Nanobody design against a Rotaria arginine ADP-ribosyltransferase

Target, NAD(P)(+)--arginine ADP-ribosyltransferase from Rotaria sp. Silwood1 (possibly one domain): MSSKVNPRLASAPIGQEPLQFLKAIKGYEKEPIVSLEQVCEPLHGILDELNENIQIAKMNCTRPSDGLTQDESAAIHIYTMEWDESESSLYAKLNRILRAPERRLLKPWFRYLKLFLTALYKLPSVDCQLWRGVKEDLSHLYPKGEFRIWWSFSSCTTALDVLQRPNFIGKSGTRTLFSIEGSKCGKNISRHSYYQHEDEILLLPGTYLQAQRN

Starting binder, a 124-residue nanobody: QVQLVESGGGSVQAGGSLRLSCAASGSTLSNYLMAWFRQAPGKGREGVAVIGRLAFYDDAVKGRFTISQDNAKNTLYLQMNSLKPEDTAMYYCAAADKGVGVLAWEDPLVYKYWGQGTQVTVSS

A model of the two together, with the target as the first chain:
């Protein structure tokens, strides 16, 4: 079923973030910047429908903005695409591995990460208050005032009222809101997203945050 | 836009200590993810330590080096203890947007601003 709402904002897996500090990884930074096809070669055993989705992403990114190459823009684009099953999507599998303490599981992803992160670094940073929310009570995992680290890529919005819409987390019921404040804290990926009408701000792995209860 | 100037490098015998300083001007260090890199002859720049809310270290220096930041003096430090000949390198201070996160801290492309470097030489 096609979602009209960005699933990374509407049903974010925030409760799956580990509380422990994970080790940084080494080696991905040494990978060459090559085509999306080439960086995805190690991922064919991990991702279904990969060739088809690579071609869609490249076709949708023939004249990218922000000074990105086609392959760089397509690396962002394919991250935002939804596979037939949400758990089979590139973003879902990548983010699950990023939350895992076994850092060697990231090795097949090194080439893709190099291209993807290089593209993200070229995008303008957002200097604003960012919001992320979930329809769960995460208070037991995020005590008020304490800091935590989100180890996966995290989708956020600048507009609290967007999260309060009924098809997101709404204004009532069980929910947890996260406030991310600071200078140059996220990347606006909307011009490269499969969901062009989403004002998605992406936080990069290893961002620390403070829980705010509602 | 921040300017970074390193100091405190020099020659020392193995087992010795040095403290590197990185003075910042034009902006406050609290706005950035701050790191130390090093470059040995014939090698690329390698991440040594990064500090934001927490500090992270390359495995080769963990337990021997300590990164710290004094926001009142707008200065980043690297305390280097138990120095080894393989620590010989040009050491660089670097700054990146805080939003880059700590997973990518070892990638030199993450950092927008760099100092000129200070030489550290450790003799056996």
């Amino acid at each position: 079923m096609s979602s009209k709402v960005n699933p990374r904002l509407a049903s974010a897996p925030i409760g799956q973030e580990p509380l422990q500090f994970l080790k940084a990884i080494k080696g991905y930074e040494k990978e060459p910047i090559v085509s999306l096809e080439q960086v995805c070669e190690p991922l064919h055993g991990i991702l279904d429908e990969l060739n088809e989705n690579i071609q869609i992403a490249k076709m949708n990114c023939t004249r990218p903005s922000d000074g990105l190459t086609q392959d760089e823009s397509a690396a962002i684009h394919i991250y935002t695409m939804e596979w037939d099953e949400s758990e089979s999507s590139l973003y879902a599998k990548l983010n699950r591995i990023l939350r895992a303490p076994e850092r060697r599981l990231l090795k097949p992803w090194f080439r893709y990460l190099k291209l993807f992160l290089t593209a993200l670094y070229k995008l303008p940073s957002v200097d604003c208050q960012l919001w992320r929310g979930v329809k769960e009570d995460l208070s037991h995992l995020y005590p008020k005032g304490e800091f935590r680290i989100w180890w996966s890529f995290s989708s956020c919005t600048t507009a609290l009222d967007v999260l309060q819409r009924p098809n997101f987390i709404g204004k009532s019921g069980t929910r947890t809101l996260f406030s991310i404040e600071g200078s140059k804290c996220g990347k606006n990926i909307s011009r490269h997203s499969y969901y062009q009408h989403e004002d998605e701000i992406l936080l990069l792995p290893g961002t620390y945050l403070q829980a705010q209860r509602n | 836009q921040v300017q970074l100037v390193e100091s405190g490098g020099g020659s020392v015998q193995a087992g010795g200590s040095l403290r590197l300083s990185c003075a910042a001007s034009g902006s406050t260090l609290s706005n950035y993810l701050m790191a130390w890199f090093r470059q040995a002859p014939g090698k690329g720049r390698e991440g040594v330590a990064v500090i934001g809310r927490l500090a992270f270290y390359d495995d080769a220096v963990k337990g021997r080096f300590t990164i710290s930041q004094d926001n009142a003096k707008n200065t980043l430090y690297l305390q280097m203890n138990s120095l080894k000949p393989e620590d010989t390198a040009m050491y660089y201070c670097a700054a990146a947007d805080k939003g880059v996160g700590v997973l990518a801290w070892e990638d030199p492309l993450v950092y927008k601003y760099w100092g000129q470097g200070t030489q550290v030489t450790v003799s056996s």

The target site spanned helical residues (including Y28, E29, K114, T118 and Y121), strand residues (including F147, G206 and Y208) and loops (including F21 to K26, W151, K184 and P205). The binder met it through CDR2 and CDR3. Numbering is sequential along each chain, not an antibody scheme.

All structures and effects on binding were computed from a model's assessment of the interface, and none was measured. Each candidate carried swaps in the binder and was compared with the incumbent, the best design up to then.

1. When D107->R + V110->I was applied to CDR3, predicted binding fell sharply. D107 had hydrogen-bonded to target Y28 and formed a salt bridge with target K114, while V110 lay against target Y121. The candidate could not be placed reliably. Arginine probably repelled the lysine, though neither swap was tested alone.

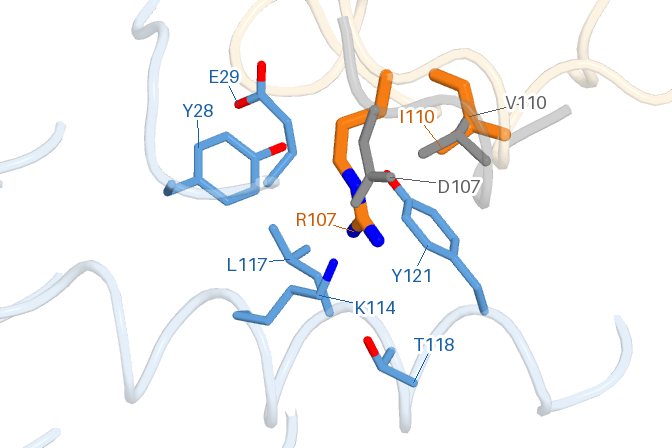
D107->R + V110->I near target Y28, K114 and Y121, with old side chains gray, new ones orange and target residues blue. Throughout, dashed lines are the polar contacts of just the one model drawn; a bond that most other predictions lack is treated as absent in the text.

2. With R53->I (CDR2) + L109->Y (CDR3) in place, the binder roughly matched the incumbent in the model. Isoleucine kept arginine's contacts with target F147 and Y208. Tyrosine settled against target T118 and Y121, which leucine had only grazed, but the closer fit brought no net gain.

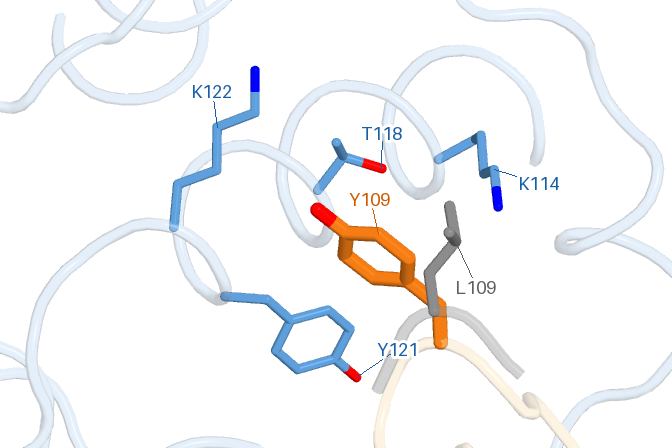
L109->Y near target K114, T118 and Y121.

3. The computed verdict was that Y32->Q (CDR1) + D107->S (CDR3) greatly weakened binding. No dependable binding mode emerged. Y32 had only brushed target K184, so the likelier cause was at binder position 107, where a short, neutral serine could not supply the salt bridge to target K114.

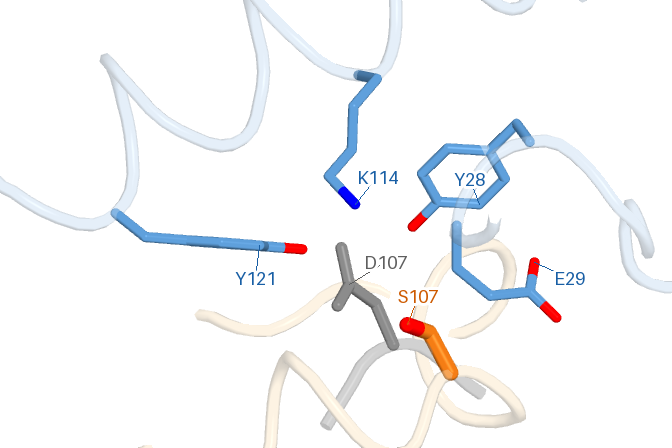
D107->S near target Y28, E29 and K114.

4. Given L54->V (CDR2) + L103->R (CDR3), the model expected much diminished binding. L54 had rested on target F21, and L103 against target I25 and P205. The candidate's position was uncertain. Shortening one leucine and putting a charge in the other's nonpolar surroundings could each have hurt.

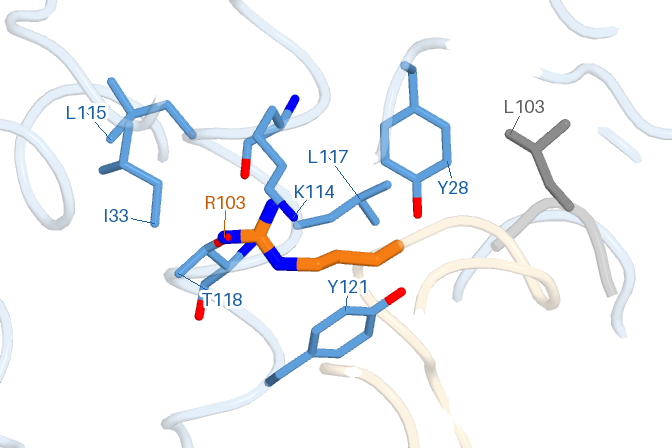
L103->R laid onto the earlier design's pose, near target Y28, K114 and L117.

5. Predicted affinity for the CDR3 variant D97->L + D107->E dropped steeply. The model found no convincing complex. Leucine could not reproduce D97's hydrogen bond to target S125. Glutamate kept D107's charge but added length, possibly misaligning it with target Y28 and K114.

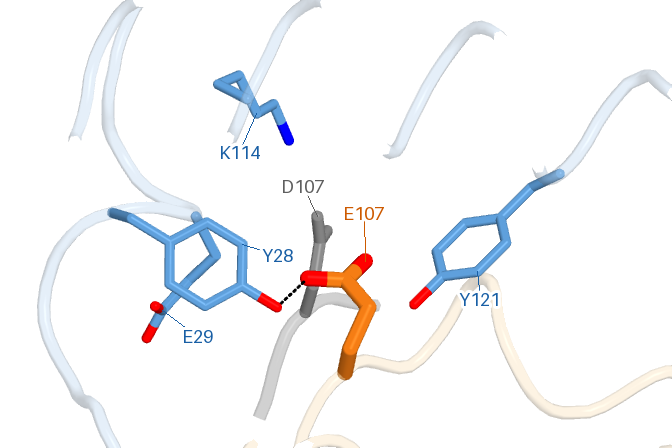
D107->E near target Y28, E29 and K114.

6. When L109->N was applied to CDR3, predicted binding stayed about flat. Like leucine, asparagine only skimmed target K114 and Y121, suggesting that this position contributed little in that pose. Binder E106 no longer sat close to the similarly charged target E29, without evident benefit.

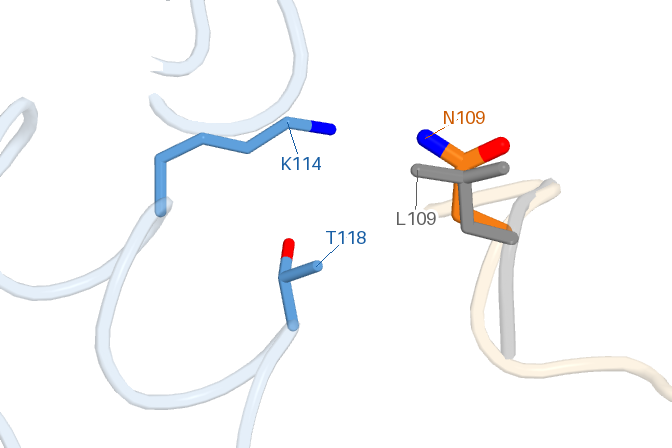
L109->N near target K114 and T118.

7. With R53->Q in CDR2, the binder was predicted to be about level with the incumbent. Glutamine lay against target F147 and Y208, as arginine and isoleucine had. These aromatic rings apparently did not need a positive partner.

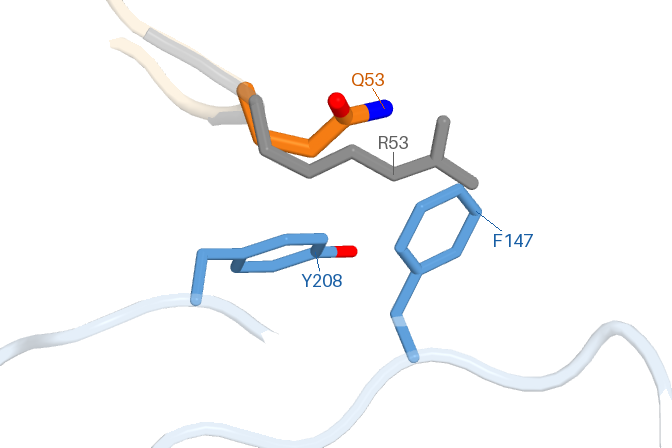
R53->Q near target F147 and Y208.

8. The model's call was that G99->M + L103->H, both in CDR3, severely weakened binding. It could not settle on a placement. G99 had made a backbone hydrogen bond with target K184, and adding a side chain may have distorted the loop there. Histidine was also more polar than the leucine that had nestled against target I25 and P205.

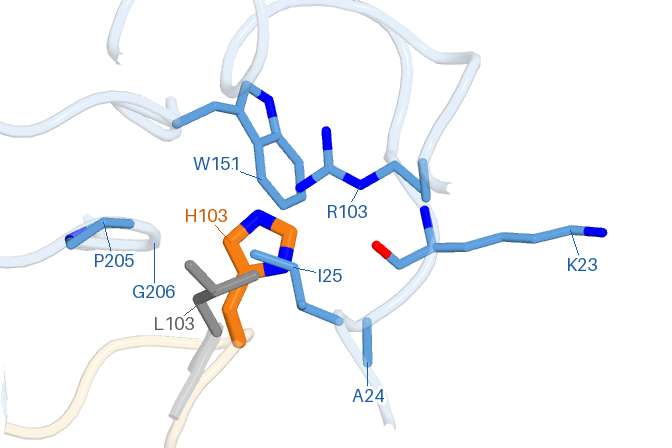
L103->H near target I25, W151 and P205.

9. Given E106->Y + L109->R in CDR3, the model expected improved binding, and this candidate became the incumbent. Tyrosine kept glutamate's contact with target K26, reached target A24 and removed a negative charge near target E29. Arginine hydrogen-bonded to target T118 but brought its positive charge close to target K114, whose salt bridge with binder D107 disappeared. Binder D59 gained a salt bridge with target K23. The two swaps' contributions could not be separated.

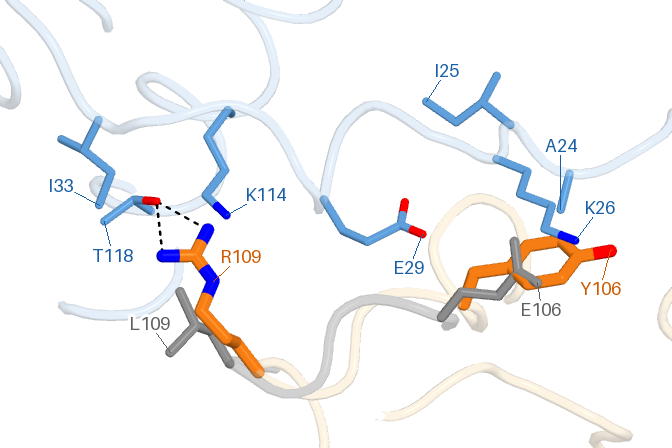
E106->Y + L109->R near target A24, K26, E29, K114 and T118.

10. Predicted affinity for the CDR3 variant V110->P went up, making it the incumbent. Proline leaned on target Y121 just as valine had, and the new contacts appeared elsewhere. Binder V102 and L103 gained backbone hydrogen bonds with target P205, and binder F56 met target W151. Proline restricts the backbone, so it may have held CDR3 in a better-fitting shape.

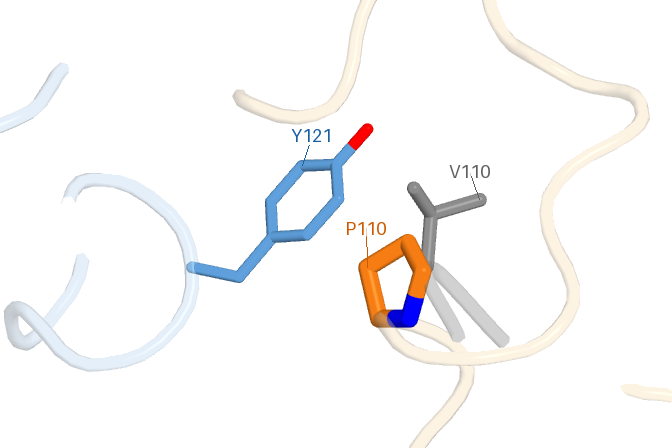
V110->P beside target Y121.

11. When V100->D was applied to CDR3, predicted binding fell heavily. Valine had been in only slight contact with target L204 and P205. Aspartate formed a salt bridge with target K187, and binder F56 reached target F21, but binder V102 lost its contact with target W151. The new ion pair probably did not repay the cost of stripping water from a charge and disturbing the loop.

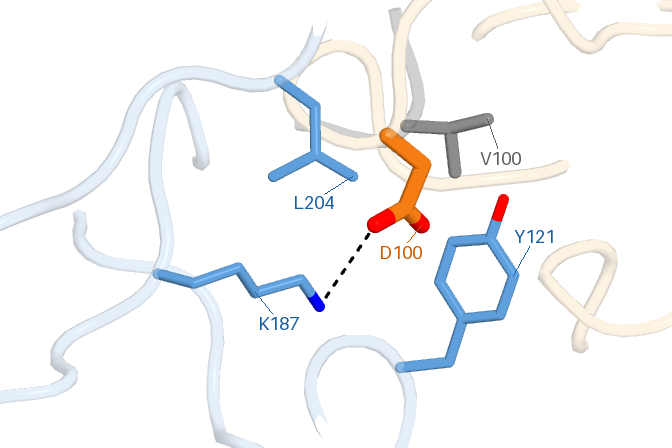
V100->D near target Y121, K187 and L204.

12. With V102->A + L103->Y in CDR3, the binder badly underperformed the incumbent in the model. V102 had fitted against target W151 and G206, and L103 against target I25, L98 and P205, both also making backbone hydrogen bonds. Alanine hardly reached G206, tyrosine lay against W151 instead, and those bonds vanished. Binder A104 also left target Y28, suggesting that the altered side chains had unseated the loop.

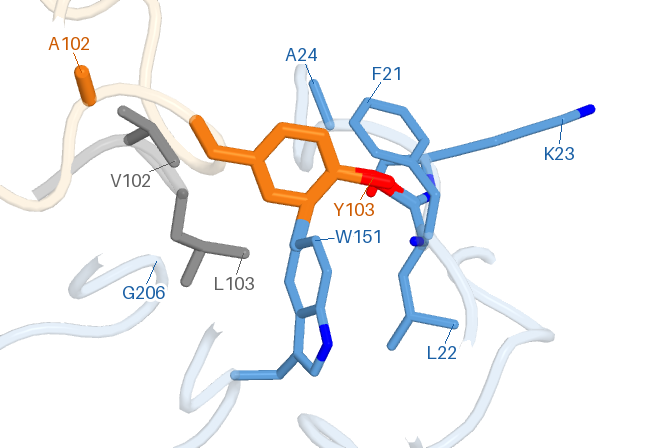
V102->A + L103->Y near target F21, W151 and G206, with the old binder laid onto the new pose.

13. The prediction was that D97->Y + G99->R, both in CDR3, weakened binding drastically. No trustworthy arrangement was found. D97 had hydrogen-bonded to target S125, and G99 to the backbone of target K184. Two large side chains plausibly crowded this close approach, with arginine also adding positive charge beside the lysine.

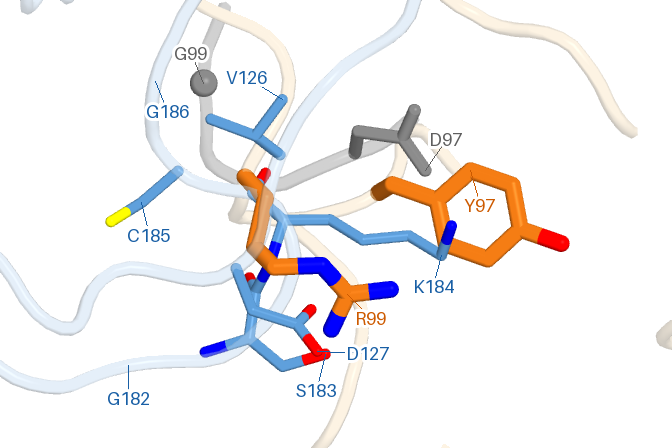
D97->Y + G99->R laid onto the earlier design's pose, near target D127, S183 and K184.

14. Given G101->R + P110->W in CDR3, the model expected greatly diminished binding. The candidate's placement was unreliable. G101 had passed lightly over target P205 to T207, perhaps leaving no room for arginine. Tryptophan replaced the compact, rigid proline at target Y121 with a much bulkier ring, so either swap could have been responsible.

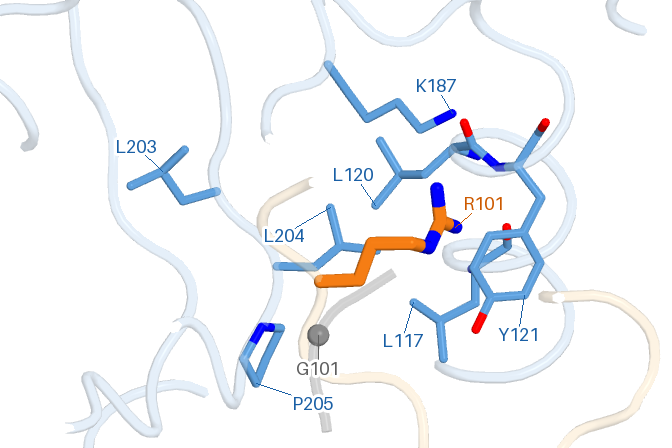
G101->R laid onto the earlier design's pose, near target Y121, K187 and P205.

15. Predicted affinity for the G52->V (CDR2) + R109->L (CDR3) variant rose, and it became the incumbent. Valine made a nonpolar contact with target Y208, which glycine had scarcely reached. The restored leucine gave up arginine's hydrogen bond but sat against target T118 and Y121. Binder D107 regained its salt bridge with target K114, probably because the neighboring positive charge was gone. Both swaps may have helped.

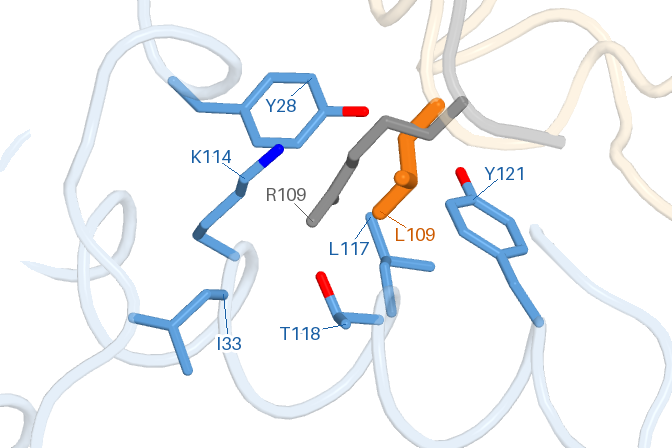
R109->L near target K114, T118 and Y121.

16. When R53->W (CDR2) + K98->D (CDR3) was applied, predicted binding declined sharply. Tryptophan retained arginine's contacts with target F147 and Y208. Aspartate, like lysine, stayed at the fringe of target K184, but binder D97 lost its hydrogen bond to target S125, even as binder D59 gained a salt bridge with target K23. Adjacent aspartates may have repelled each other, although the contacts did not fully explain so large a drop.

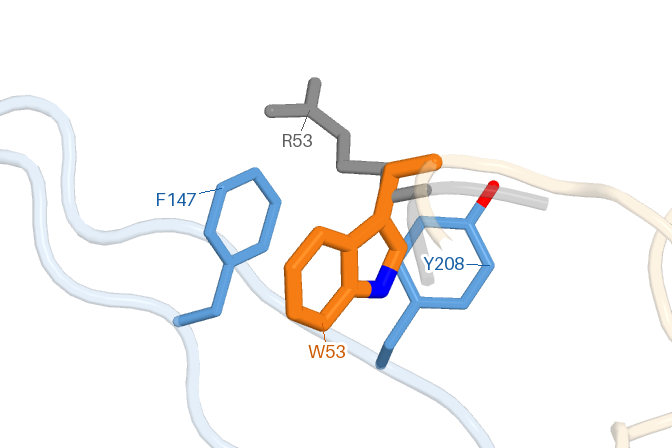
R53->W near target F147 and Y208.

The best design overall was candidate 15, which differed from the start by G52->V + E106->Y + V110->P. It was predicted to bind far better than the starting nanobody, with a confidently modelled interface.

Final binder: QVQLVESGGGSVQAGGSLRLSCAASGSTLSNYLMAWFRQAPGKGREGVAVIVRLAFYDDAVKGRFTISQDNAKNTLYLQMNSLKPEDTAMYYCAAADKGVGVLAWYDPLPYKYWGQGTQVTVSS

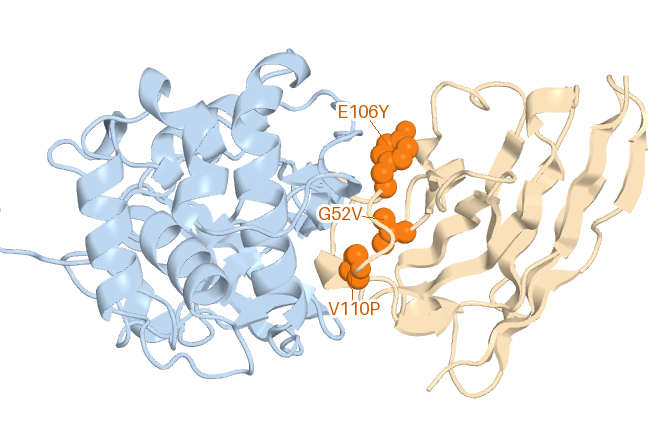
The final complex, with the target pale blue, the binder pale orange and side chains that differ from the start shown as orange spheres.

The predictions favored a closely seated CDR3. Binder V102 and L103 supplied medium-sized aliphatic side chains for target I25, L98, W151, P205 and G206, along with backbone hydrogen bonds. Binder D97 and D107 provided short acids for target S125 and for target Y28 and K114, respectively, and glycines remained at binder positions 99 and 101. Every candidate that altered one of these positions fared far worse, though always with two swaps at once.

Around that core, the favored binder had proline at 110 against target Y121, the only gain traced to a single swap. It also had tyrosine at 106 over target A24 and K26, and leucine at 109. In CDR2, nonpolar V52 and L54 covered target Y208 and F21, while D58 paired with target K26. Binder position 53 tolerated arginine, isoleucine or glutamine.

The predictions argued against aspartate at binder position 100 and, less directly, against bulk at the CDR3 glycines, charged or aromatic residues at 103, and positive charge near target K114. A new salt bridge was no guarantee of better predicted binding when existing CDR3 contacts were lost.